Q: A leucine stands out in the loop near the C-terminus of this target, a DUF7691 family protein from Nocardia.

The target sequence is: MGYVMEVYLGDMAQLEAVIGSKDDALLSRILEAGGGGVEPEIFRAIVNGGPFTDDDADDYTAAMEFLCLHLGGENIASVEFSFGDDPDITDLFYDWAFEDQLPEPESSGCGTWSKESAAEHLDEWLEDSGADFIDQDSGEMDWDEVRQDTWWANQSKVAGKDLFFFWGGLNCD

The starting minibinder is: MSEKEELIEKIKMLMEHVYNAPDFSGNIYHKLQILVDFLENDPNVDFSKIKQRLSRILYMPREDEKFKKIAKWLKENS

This is the structural model for those sequences.
């Protein structure tokens, strides 16, 4: 136990563009907004494109999550989990969304589905399984019985936005 | 009163307001409940991580001025 995943609708290209942008006006607005409790030097490193340190890797995760919100991203769900208890959720965050730009964190992370990949996931699932979840009385999809990730993919498709799966631990060690 | 107990009480005050607000957000309520569950049930919970997540929740857009006032009070008294 000890982990929470936060699911966002947002824009990957917009978020990636902040890293190394040297956008001092954005940095000032981030810091004036309080940075979601993340220290200012973390945002300075992100906006300047470095230097990055591995010791701060989990702070870069938290900063990117705040940036997702600050840039207009919408948080649509929170999921508590423990590693090994929910294998489907594990597939959402094995990749590090910023692996080419930021050091890989140890106790946090961010998976991502582009709006195109999310739409493909939903289309493939509906083709293979979706008829089984149509309510015979109403003729509508029974989203309460659908896997949670297909519900999120539908939100991505409707909004035309990317999905972000930010996760992190809440424990002292 | 311990730091843990104070934080739980403050979050529960915010949850009660969110539950009764005209613009009730089940998503915001659920996020706050998750934090309370960790505080109440995990002996190794990290209060600084809880406060960081709470800061993010309080930043999320809301139209309700009463929520904003409670959020400001929580920020100033944590």
């Amino acid at each position: 136990m000890g982990y929470v995943m936060e699911v966002y609708l947002g824009d990957m290209a917009q978020l990636e563009a902040v890293i190394g942008s040297k956008d001092d006006a954005l940095l000032s607005r981030i810091l004036e907004a309080g940075g979601g409790g993340v220290e200012p030097e973390i945002f300075r490193a992100i906006v300047n494109g470095g230097p990055f340190t591995d010791d701060d890797a989990d702070d870069y995760t938290a900063a990117m999550e705040f940036l997702c919100l600050h840039l207009g991203g919408e948080n649509i769900a929170s999921v508590e989990f423990s590693f090994g208890d929910d294998p489907d959720i594990t597939d959402l965050f094995y990749d590090w969304a910023f692996e080419d730009q930021l050091p890989e964190p140890e106790s946090s992370g961010c998976g991502t589905w582009s709006k195109e990949s999310a739409a493909e996931h939903l289309d493939e699932w509906l083709e293979d399984s979706g008829a089984d979840f149509i309510d015979q009385d109403s003729g509508e999809m029974d989203w309460d019985e659908v896997r949670q990730d297909t519900w999120w993919a539908n939100q991505s498709k409707v909004a035309g936005k990317d999905l972000f799966f930010f996760w992190g631990g809440l424990n002292c060690d | 009163m311990s730091e843990k107990e104070e934080l739980i009480e403050k979050i529960k005050m915010l949850m009660e307001h969110v539950y009764n607000a005209p613009d009730f957000s089940g998503n915001i309520y659920h996020k706050l409940q998750i934090l309370v569950d960790f505080l109440e049930n995990d002996p190794n919970v990290d209060f600084s991580k809880i406060k960081q997540r709470l800061s993010r929740i309080l930043y999320m857009p809301r139209e309700d001025e009463k929520f904003k006032k409670i959020a400001k009070w929580l920020k100033e008294n944590s």

How do they meet?

A: The structures and outcomes here are all computed, by comparing predicted interfaces, and none is measured. That leucine, target Leu170, lies against binder Phe38, Lys49, Ile50 and Arg53. The binder's second helix meets the target's strands, the following loop runs along its tail, and the third helix reaches its helices. Swaps are always in the binder, and the partners they touch belong to the target.

Q: Phe38 touches target Gly2, Val4 and Leu170, while Arg53 touches Leu170 and forms a salt bridge with Glu6. Can I order phenylalanine 38 to serine with arginine 53 to glutamate without losing binding?

A: No, predicted binding drops sharply, and no reliable complex emerges. Serine probably leaves the hydrophobic patch uncovered, while glutamate may repel Glu6. The start remains the baseline, meaning the best design so far.

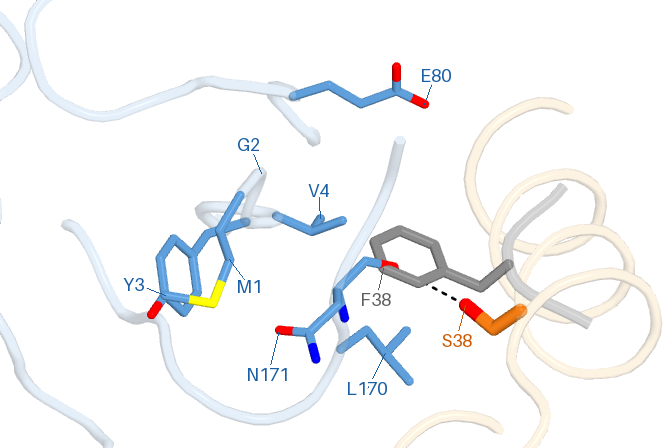
Phenylalanine 38 to serine, with the old side chain gray, the new one orange, and target residues including Gly2, Val4 and Leu170 blue. Only one of the repeated predictions is pictured each time, with dashes for its possible hydrogen bonds; some don't hold up in repeat predictions, and the text doesn't count them.

Q: Arg56 pairs with target Glu65 and touches Leu69. Tyr59 rests against Ala33, Phe66, Leu69 and His70, hydrogen bonding to the histidine. Is binding preserved, improved or reduced following arginine 56 to lysine and tyrosine 59 to arginine?

A: Greatly reduced, in the prediction, with no dependable placement. Lysine keeps the charge, so losing the aromatic ring from a largely nonpolar patch seems the likelier cause, though neither swap is isolated.

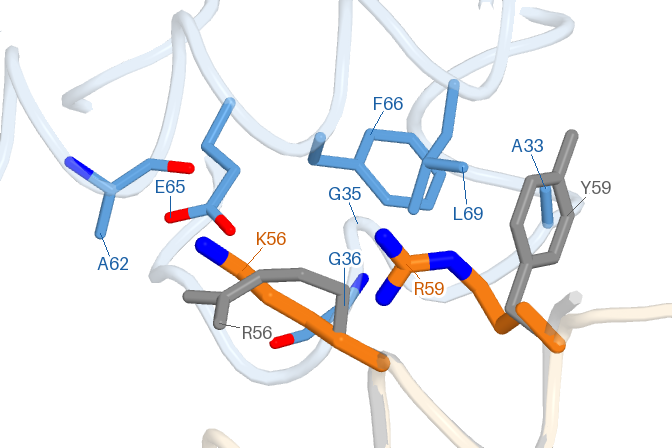
Arginine 56 to lysine and tyrosine 59 to arginine, overlaid on the earlier pose near target Glu65, Phe66 and Leu69.

Q: Lys31 pairs with target Glu6 and hydrogen bonds to Asn75 and Ser78, Ser55 touches Gly36, and Arg56 pairs with Glu65. Tell me whether lysine 31 to serine, serine 55 to asparagine and arginine 56 to methionine leave binding better or worse.

A: Worse, as modelled. Ser31 keeps only the Ser78 bond, Asn55 touches Gly36 and Gly37, and Met56 lies against Glu65, Phe66 and Leu69. Lost charge pairing may contribute, although binder Arg53 picks up Glu65 as it leaves Leu170.

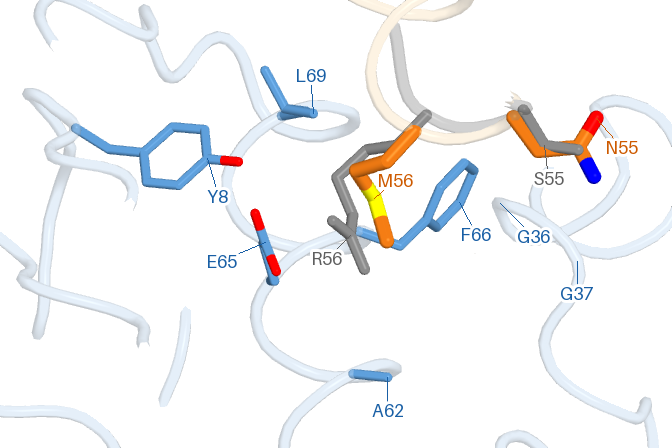
Arginine 56 to methionine and serine 55 to asparagine, near target Gly36, Glu65 and Leu69.

Q: Lys31 and Arg53 both pair with target Glu6, and Ile50 touches Leu170. Rank lysine 31 to isoleucine, isoleucine 50 to glycine and arginine 53 to lysine, together, against the baseline.

A: The baseline is predicted to bind far more strongly. The variant's position is uncertain, but glycine may loosen the helix and uncover Leu170, and isoleucine cannot make lysine's polar contacts.

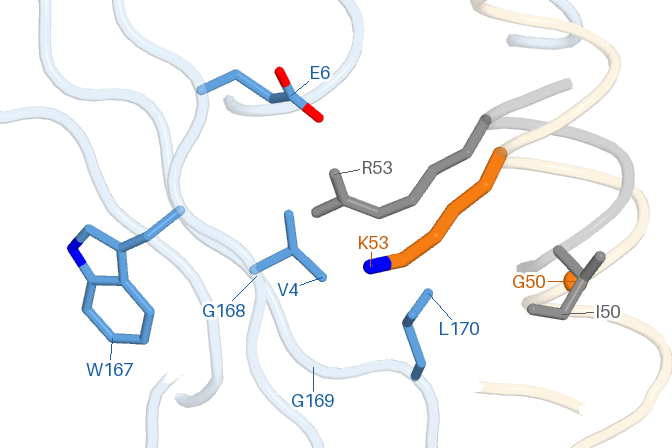
Arginine 53 to lysine and isoleucine 50 to glycine, overlaid on the earlier pose near target Glu6 and Leu170.

Q: Binder Lys4, Ala21 and Lys66 make no steady target contact. Is changing lysine 4 to arginine, alanine 21 to serine and lysine 66 to glutamate favourable?

A: Yes, predicted binding improves greatly, and this variant becomes the baseline. The new residues also lack steady contacts, and binder Gln52 loses its touch on target Gly37. The contacts do not explain the gain.

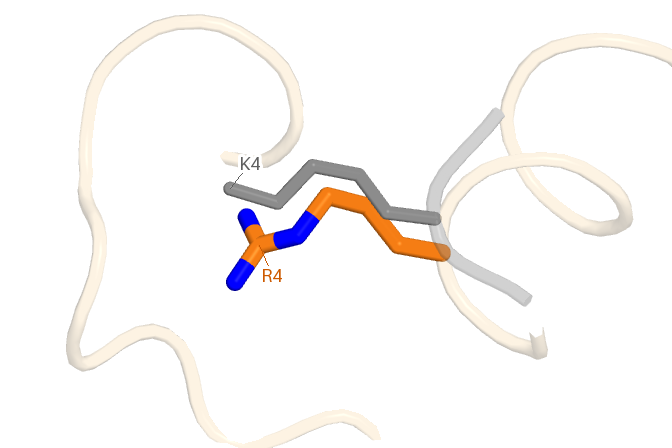
Lysine 4 to arginine, with no target residue close enough to draw.

Q: Arg53 now touches target Val4 as well as Glu6 and Leu170, and Tyr59 still sits by Phe66 and His70. Can I safely order arginine 53 to aspartate with tyrosine 59 to glutamine?

A: No, binding is expected to fall steeply, with no trustworthy arrangement. Aspartate would put negative charge near Glu6, and glutamine probably cannot replace the ring's broad packing.

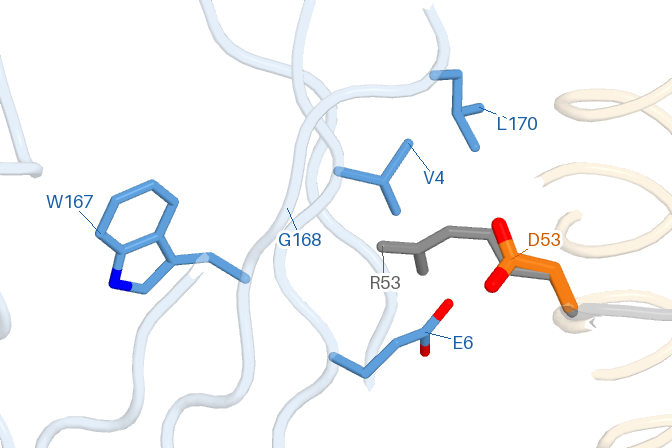
Arginine 53 to aspartate, overlaid on the earlier pose near target Val4, Glu6 and Leu170.

Q: Gln52 touches target Val38, and Arg62, in a loop, grazes Leu69 and His70. What happens to binding following glutamine 52 to lysine and arginine 62 to proline?

A: It is predicted to be reduced. Lys52 touches Gly37 and Val38, while Pro62 has no steady partner. These contacts explain little, though proline might constrain the loop unfavourably.

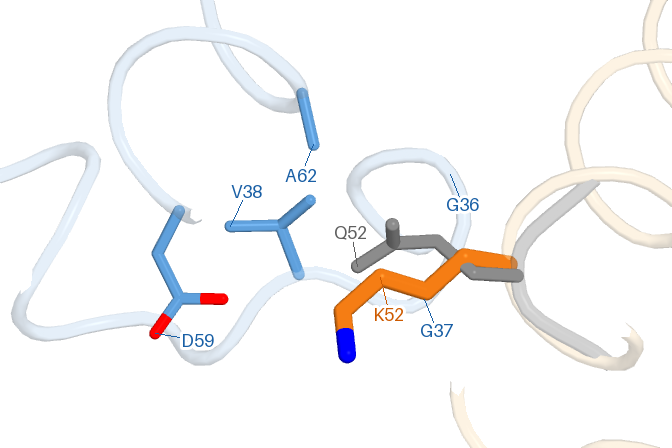
Glutamine 52 to lysine, near target Gly37 and Val38.

Q: Ile34 touches target Glu80, Val45 in the binder's loop touches Leu170, and Arg56 meets Glu65 and Phe66. Is binding better or worse with isoleucine 34 to tryptophan, valine 45 to serine and arginine 56 to glycine?

A: Far worse, by prediction, and the binder finds no convincing position. Tryptophan may crowd the strand, serine offers less nonpolar surface, and glycine gives up the Glu65 salt bridge. Their shares cannot be separated.

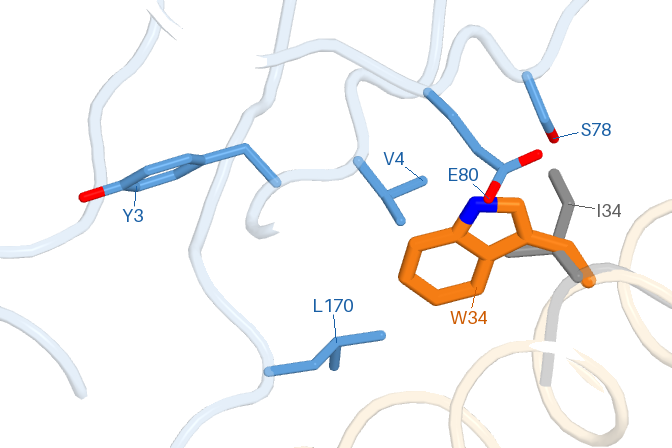
Isoleucine 34 to tryptophan, overlaid on the earlier pose near target Ser78 and Glu80.

Q: Lys31 engages target Glu6, Asn75 and Ser78, while Lys49 leans on Leu170. Which binds more strongly, the baseline or lysine 31 to phenylalanine with lysine 49 to alanine?

A: The baseline, by a wide computed margin. The variant cannot be placed reliably. A bulky ring plausibly fits that polar site badly, and alanine may be too short to cover Leu170.

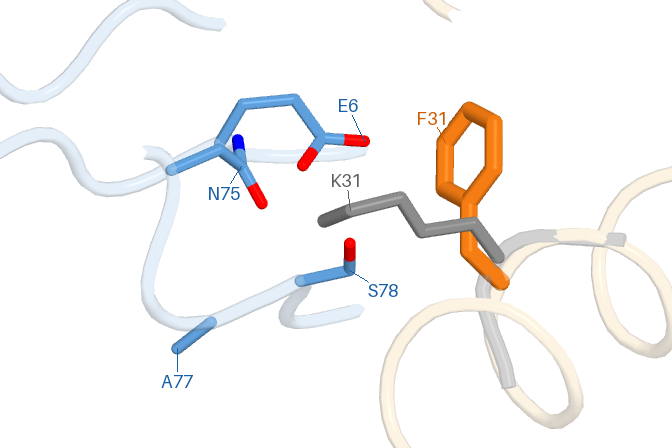
Lysine 31 to phenylalanine, overlaid on the earlier pose near target Glu6, Asn75 and Ser78.

Q: In the binder's loop, Asp42 hydrogen bonds to target Asn171, and Asn44 pairs backbones with Cys172. Helical Ser55 touches Gly36. Is changing aspartate 42 to serine, asparagine 44 to glycine and serine 55 to methionine favourable?

A: No, it is predicted to be unfavourable. The loop's bonds survive and Met55 adds Gly37, but binder Arg53 loses target Val4. A more flexible loop could be responsible, though the contacts give no clear answer.

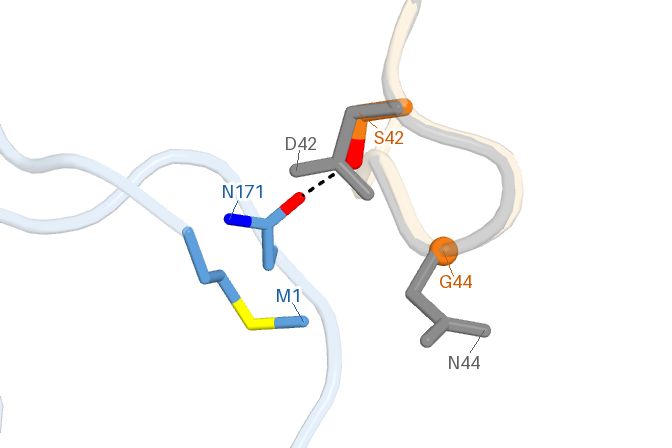
Asparagine 44 to glycine and aspartate 42 to serine, near target Met1 and Asn171.

Q: Phe38 and Arg53 share target Val4 and Leu170. Can I order phenylalanine 38 to methionine with arginine 53 to proline and keep binding?

A: No, modelled binding drops heavily, leaving no credible complex. Proline cannot pair with Glu6 and probably distorts the third helix, while methionine lacks the ring's flat surface.

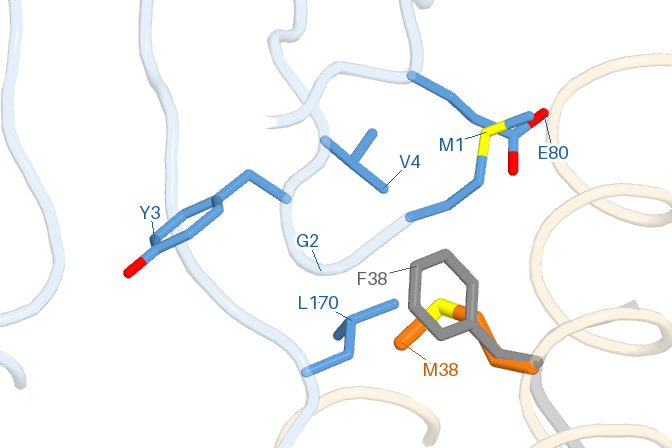
Phenylalanine 38 to methionine, overlaid on the earlier pose near target Gly2, Val4 and Leu170.

Q: His30 bonds to the backbone of target Ser78, Lys31 engages Glu6, Asn75 and Ser78, and Asn41 has no steady partner. Is binding preserved, improved or reduced following histidine 30 to asparagine, lysine 31 to serine and asparagine 41 to aspartate?

A: Preserved, in the prediction, so the baseline stays. Asn30 and Ser31 both bond to Ser78, and binder Asn27 gains contacts with target Ile76, Ala77 and Ser78, perhaps compensating. The Lys31 salt bridge looks dispensable here, so the earlier Ser31 variant may have suffered more from its other swaps.

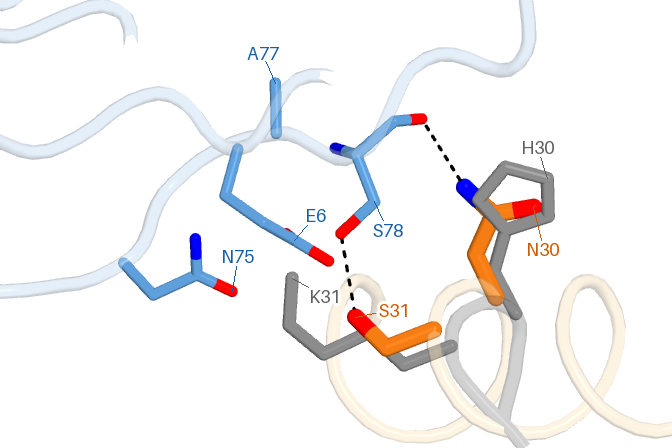
Lysine 31 to serine and histidine 30 to asparagine, near target Glu6, Asn75 and Ser78.

Q: Asn27 hydrogen bonds to target Asn75, and Arg53 pairs with Glu6. Tell me whether asparagine 27 to glutamine with arginine 53 to phenylalanine binds better or worse.

A: Much worse, as computed. Gln27 keeps the bond to Asn75's backbone and touches Ile76. Phe53 lies against Val4, Glu6 and Leu170, which suggests that filling the space cannot replace arginine's charge.

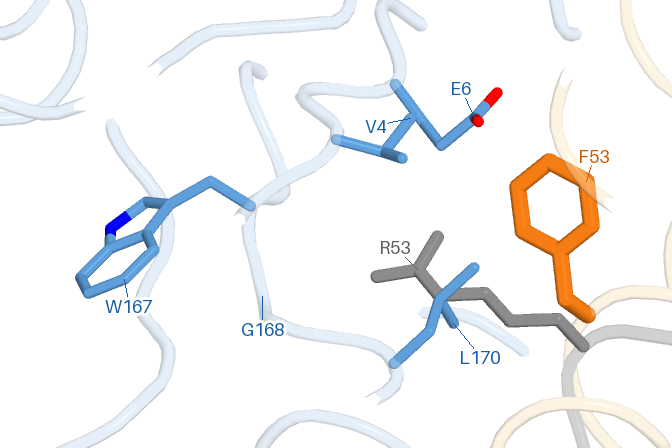
Arginine 53 to phenylalanine, near target Val4, Glu6 and Leu170.

Q: Asn44 pairs backbones with target Cys172, and Lys49 touches Leu170. How does asparagine 44 to tyrosine with lysine 49 to valine rank against the baseline?

A: Their predicted binding is about equal, and the baseline stays. Tyr44 keeps the backbone bond, which needs no particular side chain. Val49 still touches Leu170, apparently well enough even though binder Ile50 loses that contact.

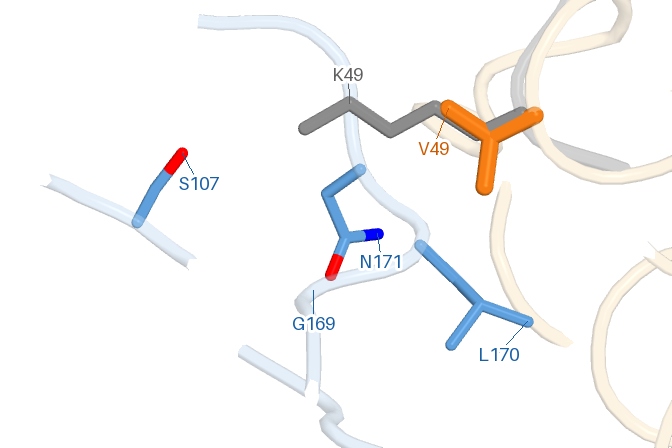
Lysine 49 to valine, near target Leu170 and Asn171.

Q: Asp42 bonds to target Asn171, beside Lys49's contact with Leu170. Would aspartate 42 to asparagine with lysine 49 to tyrosine be favourable?

A: No, the prediction is strongly unfavourable. Asn42 only brushes Asn171 and Asp173, Tyr49 meets Gly169 and Leu170, and binder Asn44 loses its backbone bond to target Cys172. The swaps may together dislodge the target's tail, outweighing contacts gained elsewhere.

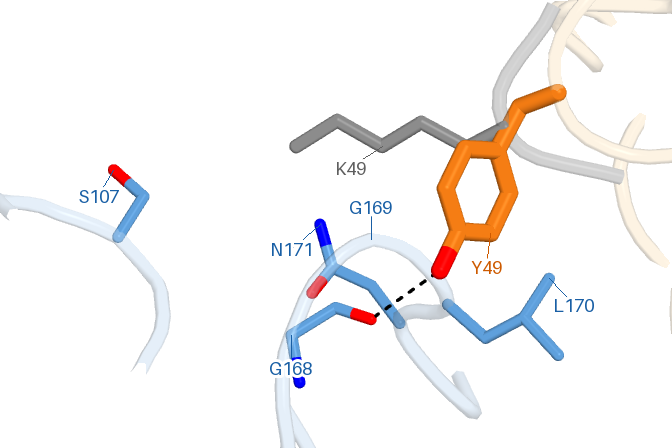
Lysine 49 to tyrosine, near target Gly169, Leu170 and Asn171.

Q: Leu35 grazes target Leu170, which Phe38 and Arg53 both lie against. Can I order leucine 35 to tyrosine, phenylalanine 38 to valine and arginine 53 to leucine without worry?

A: No, expected binding falls sharply, with no well-defined placement. Valine probably covers less of the hydrophobic patch, leucine cannot pair with Glu6, and tyrosine may crowd its neighbours.

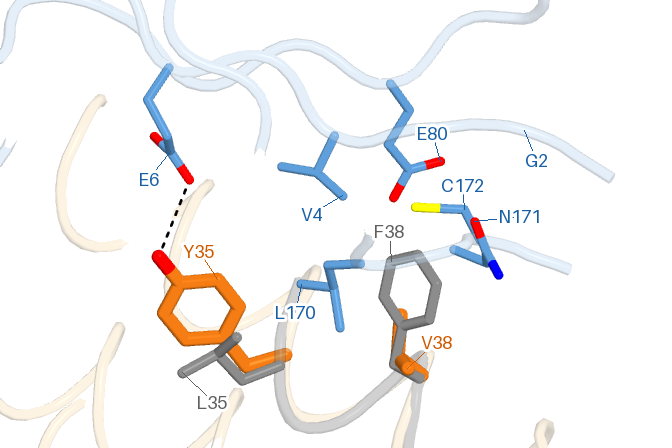
Phenylalanine 38 to valine and leucine 35 to tyrosine, overlaid on the earlier pose near target Val4 and Leu170.

Q: Phe38 touches target Gly2, Val4 and Leu170, while Pro61, in the third helix, has no steady partner. How does binding fare following phenylalanine 38 to tyrosine and proline 61 to arginine?

A: It is predicted to improve, and this variant becomes the baseline. Tyr38 stays against Leu170 and hydrogen bonds to Gly2's backbone, and binder Asp37 no longer sits close to the like-charged target Glu80. Keeping the ring while adding a hydroxyl plausibly helps. Arg61 makes no steady contact, but could contribute indirectly.

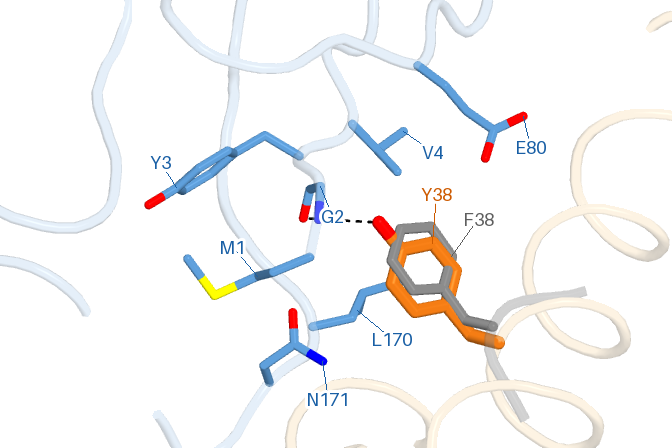
Phenylalanine 38 to tyrosine, near target Gly2, Val4 and Leu170.

Q: Asp46 pairs backbones with target Leu170 and touches Asn171 and Cys172, and Gln52 touches Gly37. Arg53, still paired with Glu6, now also bonds to the backbones of Val4 and Gly168. Is binding better or worse with aspartate 46 to glycine, glutamine 52 to tyrosine and arginine 53 to valine?

A: Worse, as modelled. Gly46 keeps only its backbone bond, Val53 scarcely reaches Leu170, and binder Asp42 loses its bond to target Asn171. Tyr52 touches Gly37, Val38 and Ala62 and bonds to Asp59, apparently too little to offset those losses.

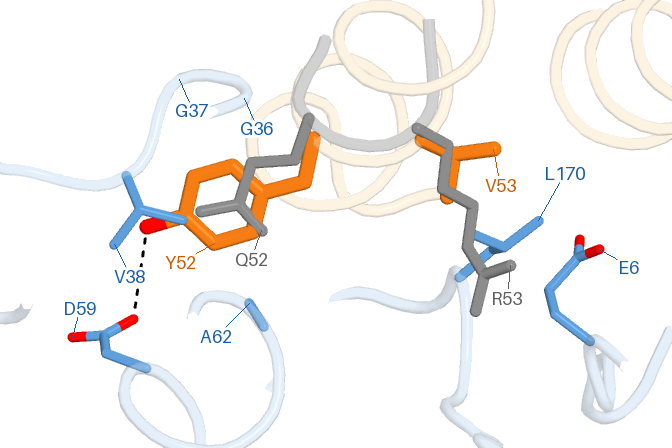
Glutamine 52 to tyrosine and arginine 53 to valine, near target Glu6, Val38, Asp59 and Leu170.

Q: Which design is best overall?

A: The one carrying lysine 4 to arginine, alanine 21 to serine, lysine 66 to glutamate, phenylalanine 38 to tyrosine and proline 61 to arginine. It has a confidently modelled interface and is predicted to bind far better than the start.

Its sequence is: MSEREELIEKIKMLMEHVYNSPDFSGNIYHKLQILVDYLENDPNVDFSKIKQRLSRILYMRREDEEFKKIAKWLKENS

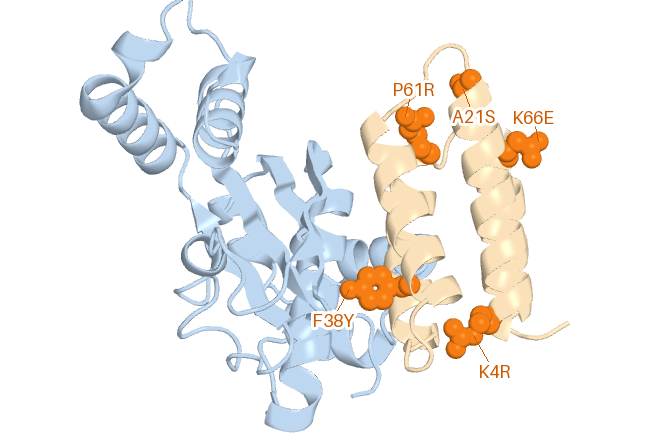
The final complex, with the target pale blue, the binder pale orange, and side chains that differ from the start as orange spheres.

Q: What does this target want from a binder?

A: The swaps come in groups, so preferences at single positions are inferences. The predictions favour an aromatic ring at binder position 38, especially tyrosine, against target Leu170 and Gly2. They favour Arg53 facing target Glu6, Arg56 facing Glu65, and Tyr59 on the patch around Phe66, Leu69 and His70.

Along the target's tail, they favour binder Asp42, intact backbone pairing from positions 44 and 46, and nonpolar contact with Leu170, which lysine or valine can supply at 49. Binder positions 30 and 31 can accept smaller polar residues that keep bonding to target Ser78.

They argue against replacing binder Arg53, since every such variant fares worse, even with lysine. Also best avoided are losing the rings at 38 and 59, adding rings at 31 or 49, and putting glycine or proline within the contacting stretch of the third helix.